Engineer: The binder covers a mostly helical surface of a PadR-family transcription regulator, the N-terminal domain-containing protein from Acidobacteriota, along with some neighboring loops. It is an 89-residue minibinder.

Target: MPAAEDDPTAFLPLSPPVFHVMVSLADRDRHGYAIIKEVAERTGGAQRLGAGTLYAILKRLLDDGLIAEVPGAHAEADDQRRRYYRLTPLGRRVARVEVDRLERAVASARSSRLFGRTRSA

Starting binder: MDEETLEKLEEMLEEFLKEFPEFAGEEEKKVILKLMKKEVKKAKEKGEEEKLEEKLKELLKDIRKFFSDFVYDMKEEKEEEEEEEEEEE

Modelled complex:
């Protein structure tokens, strides 16, 4: 029997800052400051996270098993003291299911009068 | 949560933020206080209120580490940007 923690829909919906933090980890492991930069860059400056807000997001994602801390073996030569974060397989599933949810919401809105009258008669 | 507990959390937070004036803004205080309040709620639900102060100190110690690393990384990034801009002159 699958545990509730294996059901990605149990974590939805994601708030915008949480979603963008997870996406920032999809391509590579990152330390905290790098996450803030990547989120700001991907969102064109719309999501500019403070350090405390990021800590709270990362703590929740760690507690939920959606990310993990990476031991200091990654990439950069003098990086022994940094904490890097990695999206877990469950975290990747949650992020993808959230994208599907958002796509459905966008499709619904685009069929409305917000975007002209393209509905078939 | 009662007023006495809230006052204690705020005192702990104010002392903590003296170490990090960069993060003492109103929004950062609210976020950290919310995390501390969650620890209070967890302790009450588990019947472990006697361990609450220890858990709050552990939380703040972890945030201190995170903030210290964050400040260090931010300063390194700015130094690299300044070096690159000077080369373009």
């Amino acid at each position: 029997m699958p545990a509730a923690e294996d059901d990605p829909t149990a974590f939805l919906p994601l708030s915008p800052p949480v979603f963008h933090v997870m996406v920032s980890l999809a391509d590579r492991d990152r330390h905290g400051y790098a996450i803030i930069k990547e989120v700001a860059e991907r969102t064109g400056g719309a999501q500019r996270l403070g350090a405390g807000t990021l800590y709270a997001i990362l703590k929740r994602l760690l507690d939920d098993g959606l990310i993990a801390e990476v031991p200091g073996a990654h990439a950069e030569a003098d990086d022994q003291r940094r904490r890097y974060y990695r999206l877990t397989p469950l975290g990747r599933r949650v992020a993808r299911v959230e994208v599907d949810r958002l796509e459905r919401a966008v499709a619904s809105a685009r069929s409305s009068r917000l975007f002209g009258r393209t509905r078939s008669a | 949560m009662d007023e006495e507990t809230l006052e204690k959390l705020e005192e702990m937070l104010e002392e903590f933020l003296k170490e990090f004036p960069e993060f003492a803004g109103e929004e950062e205080k609210k976020v950290i206080l919310k995390l501390m309040k969650k620890e209070v709620k967890k302790a009450k639900e588990k019947g472990e209120e006697e361990k609450l102060e220890e858990k709050l100190k552990e939380l703040l110690k972890d945030i201190r580490k995170f903030f210290s690393d964050f400040v260090y990384d931010m300063k390194e990034e700015k130094e690299e940007e300044e070096e690159e801009e000077e080369e373009e002159e």

How do they meet?

Analyst: The binder's second and third helices lie against the target helices bearing Y33 and Y55, and the third also reaches the target loop containing R82 and R83. All structures and outcomes here are predictions, with no measured affinities behind them. Each variant mutates the binder and is compared with the incumbent, the best design so far.

Engineer: Take D62F. The aspartate, on the third helix, hydrogen-bonds to and packs against target Y55, and forms a salt bridge with target R83.

Analyst: Predicted binding is reduced. Phenylalanine only grazes Y55, and binder L59 loses its contact with that tyrosine too. The ring can replace neither polar interaction, which probably explains the loss.

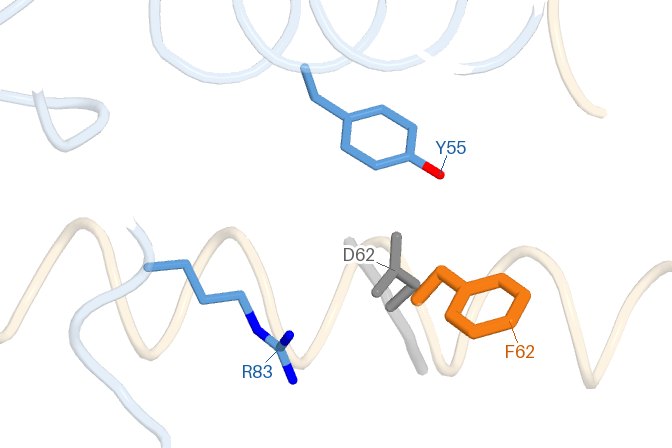
D62F beside target Y55 and R83, with the old side chain in gray, the new one in orange and target residues in blue. Here and below, any dashes link polar atoms that lie close in one sampled model; the text counts only contacts that most of the models share.

Engineer: What about I63E/E76L? On the same helix, I63 packs against target Y55 and E76 pairs with target R82.

Analyst: The pair is predicted to weaken binding sharply. E63 hydrogen-bonds to Y55 and forms a salt bridge with target K59, but L76 hardly reaches R82. The binder shifts, and its L35 leaves target Y55 and A56. Putting a charge into a nonpolar contact may be costly, though the lost R82 bridge could also contribute.

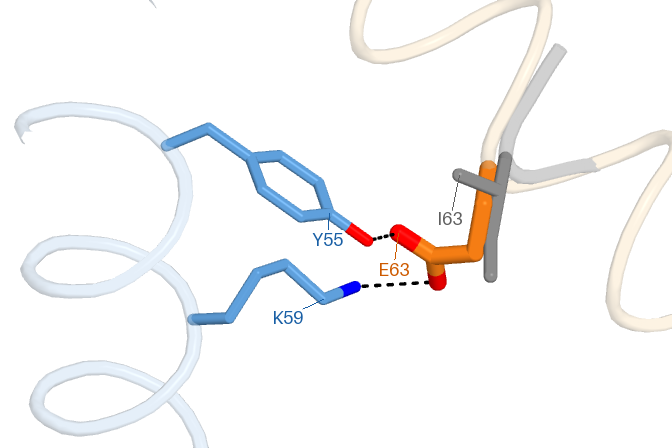
I63E with target Y55 and K59, the old binder superimposed on the new pose.

Engineer: And K65I? The lysine hydrogen-bonds to the backbone of target R81.

Analyst: Predicted binding is essentially unchanged, so the starting design stays. Isoleucine gives up the hydrogen bond and just brushes target R83, suggesting that this bond contributes little.

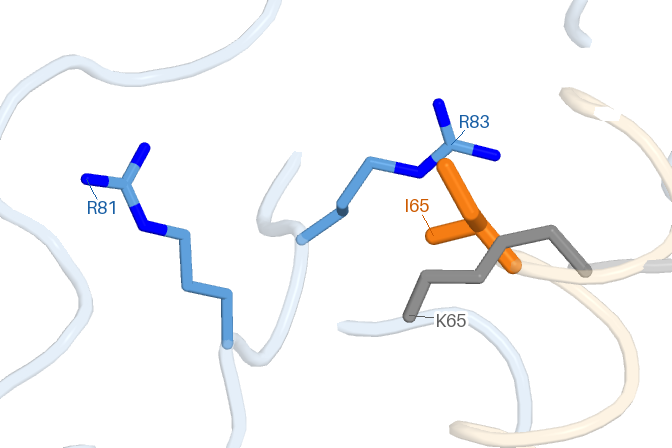
K65I near target R81 and R83.

Engineer: E77R reverses a charge farther along the helix. The glutamate packs against target Y33 and K37, forming a salt bridge with the latter.

Analyst: There is no appreciable change in predicted binding, and the mutation is not kept. Arginine retains the Y33 packing without the bridge. An ion pair at the edge of an interface may be worth little because water competes for both charges.

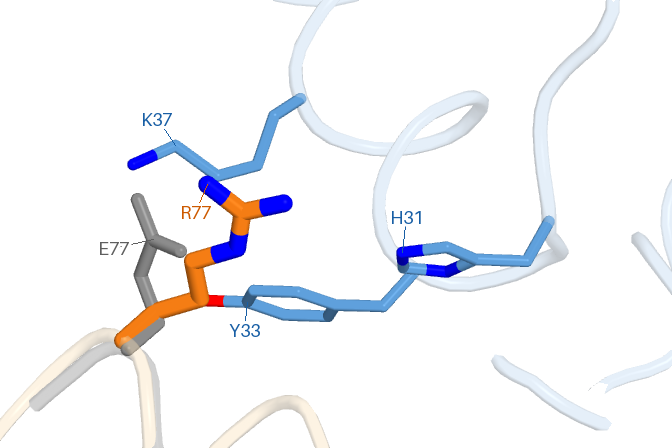
E77R with target H31, Y33 and K37.

Engineer: How does F67K fare? The phenylalanine rests on target A51 and G52.

Analyst: It is predicted to weaken binding. Lysine reaches A51 but not G52, and binder F23 loses its own A51 contact, although a salt bridge appears between binder K42 and target D63. Such small target residues leave an exposed patch of helix that a flat ring probably covers better than a flexible, charged chain.

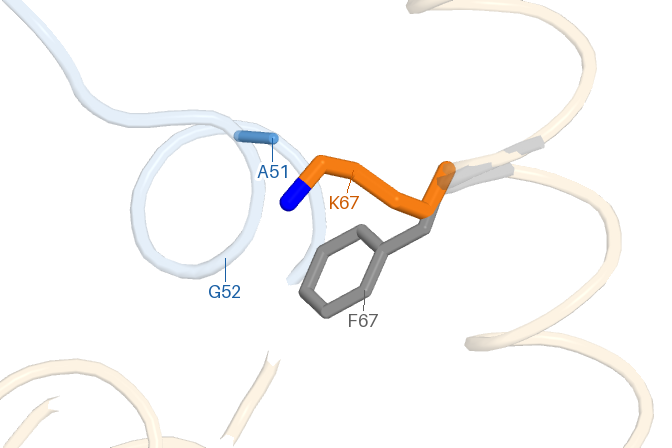
F67K against target A51 and G52.

Engineer: Consider F66R/F70Y. F66 packs against target L54, Y55 and L58, while F70 contacts target G32, Y33, I36 and A51.

Analyst: Predicted binding is greatly reduced, and no reliable placement of the binder emerges, so the new contacts are unknown. A charge among those leucines is a plausible cause, but the added hydroxyl at 70 could also be poorly accommodated.

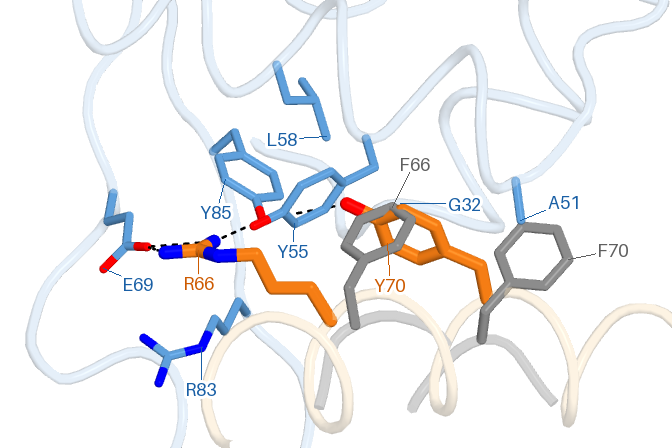
F66R/F70Y with target G32, A51, Y55, L58, E69, R83 and Y85.

Engineer: What does I63Q do by itself? It replaces the isoleucine lying against target Y55.

Analyst: It is predicted to weaken binding severely. Glutamine still packs on Y55, so the contacts alone don't explain this. Together with the glutamate variant, it suggests that the position needs a nonpolar side chain, perhaps because burying polar atoms there is costly.

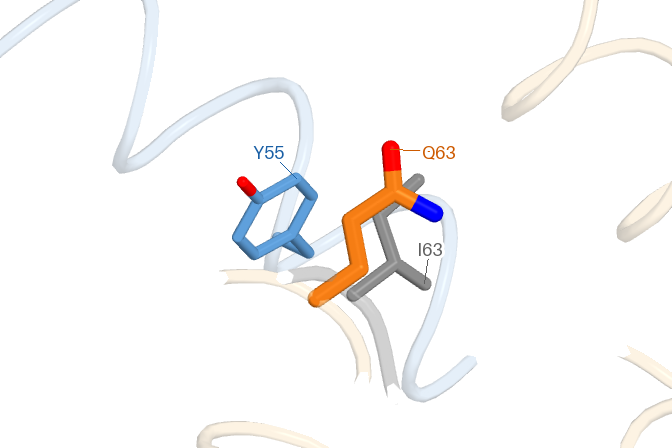
I63Q beside target Y55.

Engineer: Now F70V/E83G. F70 is the ring against target G32, Y33, I36 and A51. Binder E83, near the end of the third helix, has no lasting target contact.

Analyst: Predicted binding is improved, and this variant becomes the incumbent. Valine touches Y33, I36 and A51 only lightly, and G83 remains out of contact. Meanwhile, binder F66 gains packing on A51 and binder E77 hydrogen-bonds to Y33. Less bulk at 70 may let its neighbors settle closer, though neither mutation can be credited separately.

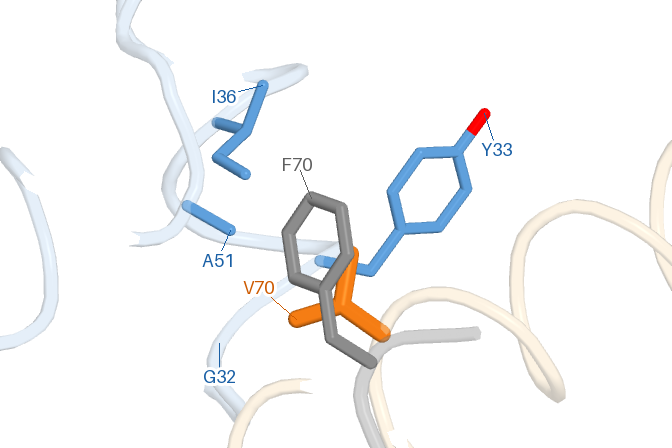
F70V with target G32, Y33, I36 and A51.

Engineer: On that background, what about D73G? The aspartate hydrogen-bonds to target H31, packs against it and Y33, and forms a salt bridge with target R82.

Analyst: This is predicted to strengthen binding, so the incumbent now carries F70V/D73G/E83G. Glycine makes only faint contact with Y33 and R82. However, binder K65 now packs on target R83, and binder D69 packs on R82 and hydrogen-bonds to the R83 backbone. Removing the side chain may let the helix fit more closely against that loop, outweighing the lost bonds.

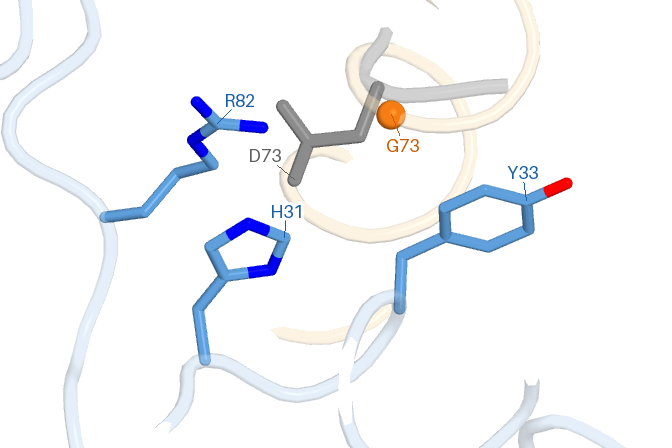
D73G near target H31, Y33 and R82.

Engineer: E28H/K38M changes the second helix. E28 packs on target G50 and hydrogen-bonds to the backbone of target G52 and T53. K38 makes no persistent contact.

Analyst: The variant has reduced predicted binding. Histidine packs on target A51 and keeps the G52 bond but loses the one to T53, while M38 stays clear of the target. A carboxylate suits the free backbone NH groups at the start of a helix, and histidine probably caps them less well. An effect of K38M cannot be excluded.

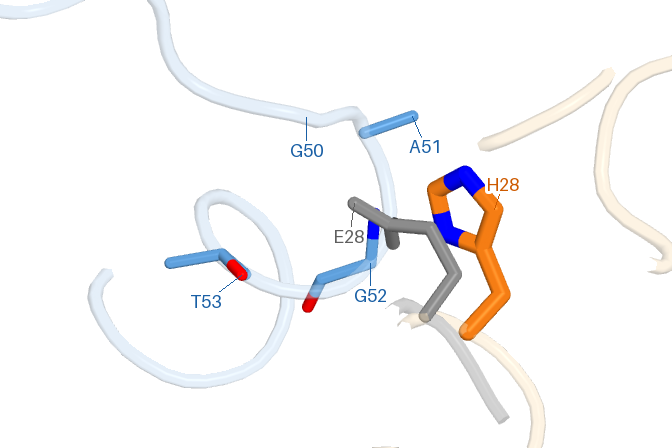
E28H with target G50, A51, G52 and T53.

Engineer: And V31I/L59A? Binder V31, on the second helix, sits on target G52. Binder L59, on the third, packs against target Y55.

Analyst: Together they are predicted to weaken binding. Isoleucine extends its contact to target T53, whereas alanine scarcely reaches Y55. Lost cover over the tyrosine may be responsible, but crowding at 31 is also possible.

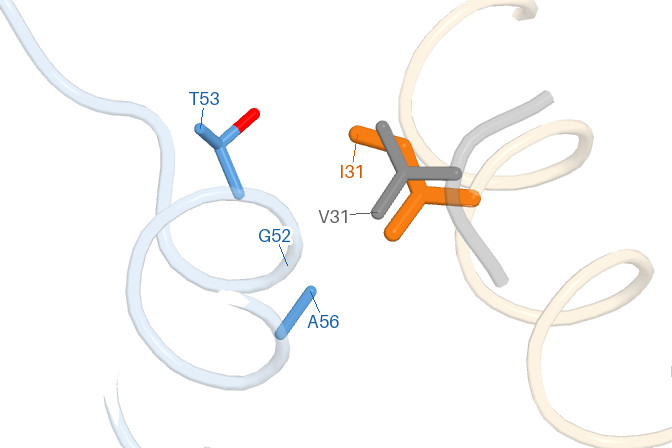
V31I against target G52, T53 and A56.

Engineer: What happens with D62N/K65F? D62 has its hydrogen bond to target Y55 and its bridge to target R83. K65 packs against R83 despite their like charges.

Analyst: Predicted binding is reduced. Asparagine still packs on Y55 but makes neither polar interaction, and F65 packs on R83. Binder D69 loses its backbone hydrogen bond, and binder Y72 its contact with target Q80. As with D62F, losing the carboxylate is a likely cost, although K65F may share the blame.

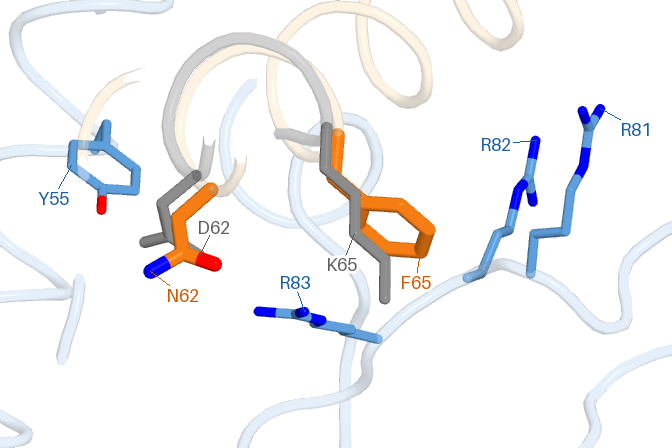
D62N/K65F with target Y55, R81, R82 and R83.

Engineer: How about V70R? In the incumbent, this valine packs against target I36 and A51.

Analyst: Predicted binding is drastically reduced, with no dependable pose from which to read contacts. Arginine is long and charged, and probably cannot be accommodated in this confined, nonpolar site.

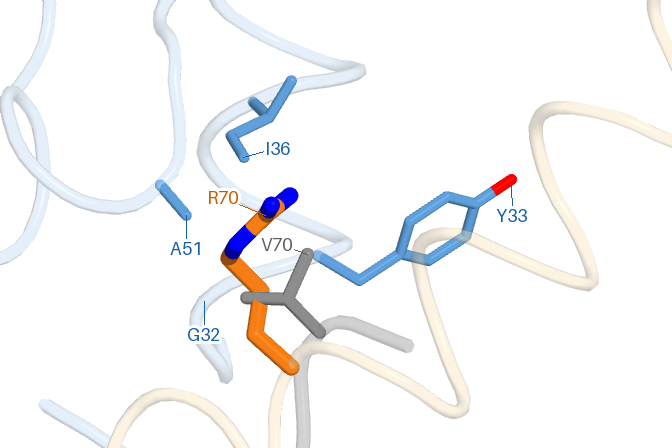
V70R with target G32, Y33, I36 and A51.

Engineer: Take D62E/K65Y. It lengthens the acid that links target Y55 and R83, and replaces the lysine lying against R83.

Analyst: The combination is predicted to weaken binding. Glutamate keeps the R83 bridge but loses Y55. Tyrosine packs on target R81 and R83 and hydrogen-bonds to the R81 backbone. Binder D69 trades its backbone bond for a bridge to target R82, and binder Y72 leaves target Q80. Aspartate's length may be what lets it engage both partners, though an aromatic at 65 could also disturb the fit against the loop.

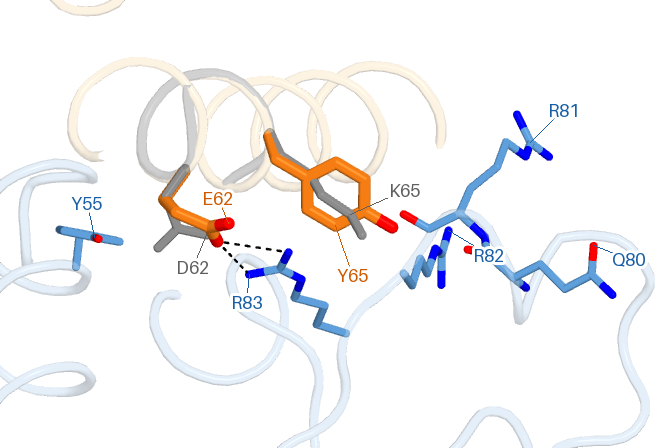
D62E/K65Y with target Y55, Q80, R81, R82 and R83.

Engineer: What of V70I/E82G? V70 contacts target I36 and A51, while binder E82 has no stable partner on the target.

Analyst: Predicted binding is about the same, and the incumbent stays. Isoleucine adds contacts with target G32 and Y33, binder F66 loses A51, and G82 makes no steady contact. The extra carbon may simply trade one piece of packing for another.

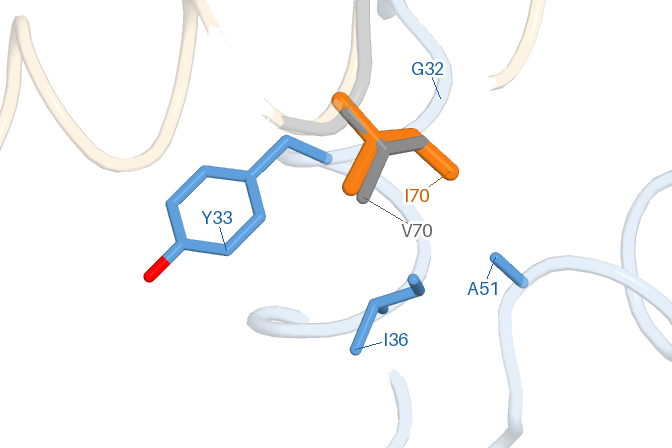
V70I with target G32, Y33, I36 and A51.

Engineer: And I63V, which shortens the isoleucine against target Y55?

Analyst: It leaves predicted binding effectively unchanged and is not carried forward. Valine still packs on Y55. Set beside glutamine and glutamate, this suggests that nonpolar character matters more here than exact size.

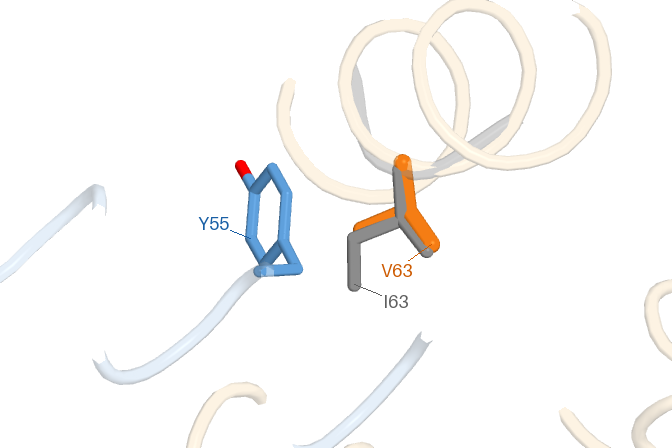
I63V beside target Y55.

Engineer: E76D shortens the acid that forms a salt bridge with target R82. What follows?

Analyst: Predicted binding is reduced. Aspartate holds no steady contact with the target, and a new contact between binder V31 and target T53 does not compensate. The charge is the same, so the likely problem is reach.

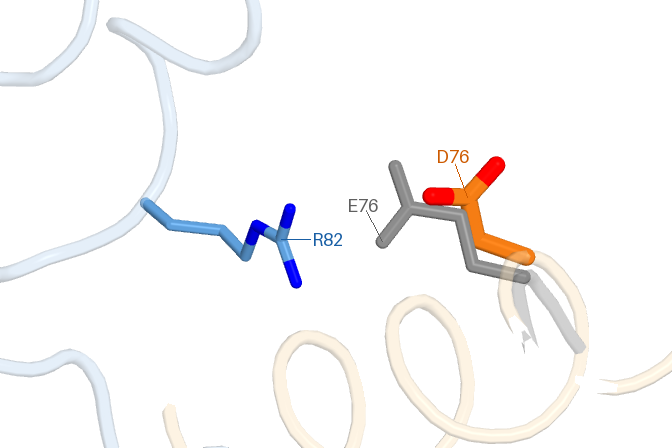
E76D near target R82.

Engineer: Consider E28Q/D69Q. E28 packs on target G50 and bonds to the backbone of target G52 and T53. D69 packs on target R82 and bonds to the R83 backbone.

Analyst: These mutations are predicted to weaken binding. Q28 keeps the backbone bonds and adds a further hydrogen bond to T53. Q69 packs along target R81, R82 and R83 but loses the backbone bond. Binder K65 comes off R83, and binder F66 and V70 both come off target A51. Negative charge may help at the helix start, beside the arginines, or both; the pair doesn't distinguish these.

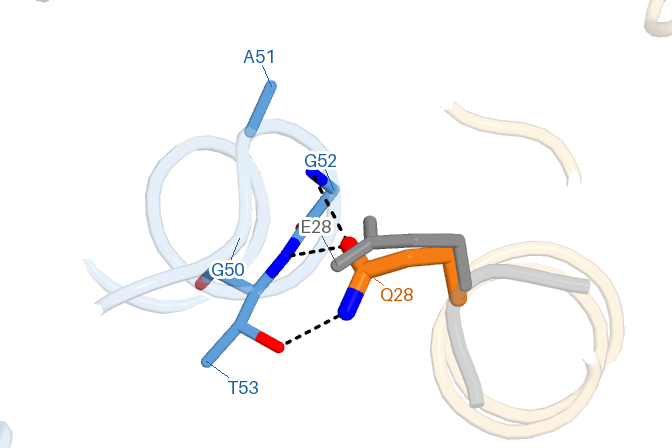
E28Q with target G50, A51, G52 and T53.

Engineer: Which design comes out best overall?

Analyst: The one carrying F70V/D73G/E83G. Its predicted binding is improved over the start, and its interface is modelled with confidence.

Final binder: MDEETLEKLEEMLEEFLKEFPEFAGEEEKKVILKLMKKEVKKAKEKGEEEKLEEKLKELLKDIRKFFSDVVYGMKEEKEEEEGEEEEEE

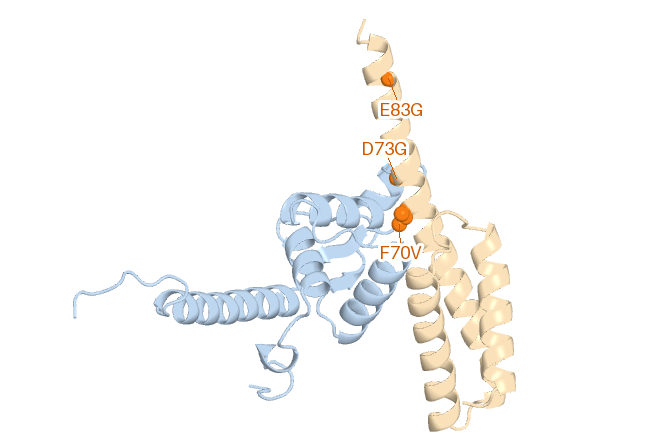
The whole final complex, with the target in pale blue, the binder in pale orange and the side chains that differ from the start as orange spheres.

Engineer: So what does this target want from a binder?

Analyst: The predictions favor nonpolar cover over the target helix running from A51 to L58. Binder L35, L59, I63 and F66 surround Y55, while F23, V31 and F67 cover A51 and G52. Position 63 accepts isoleucine or valine. A modest hydrophobic residue, valine or isoleucine, suits 70, and glycine is preferred to aspartate at 73, apparently leaving room for neighboring contacts.

Around that core, they favor acids of the appropriate length: aspartate at binder 62 for target Y55 and R83, and glutamate at binder 76 for target R82. Binder E28 at the helix start and D69 against the loop also look worth keeping, though that evidence comes from paired mutations. Isoleucine at binder 65 and arginine at 77 are tolerated in the starting design.

The predictions argue against polar side chains at binder 63, positive charge at 67 or 70 and probably 66, and shortening the acid at 76. They also caution against adding contacts for their own sake, since a side chain that touches more of the target can leave its neighbors fitting less well.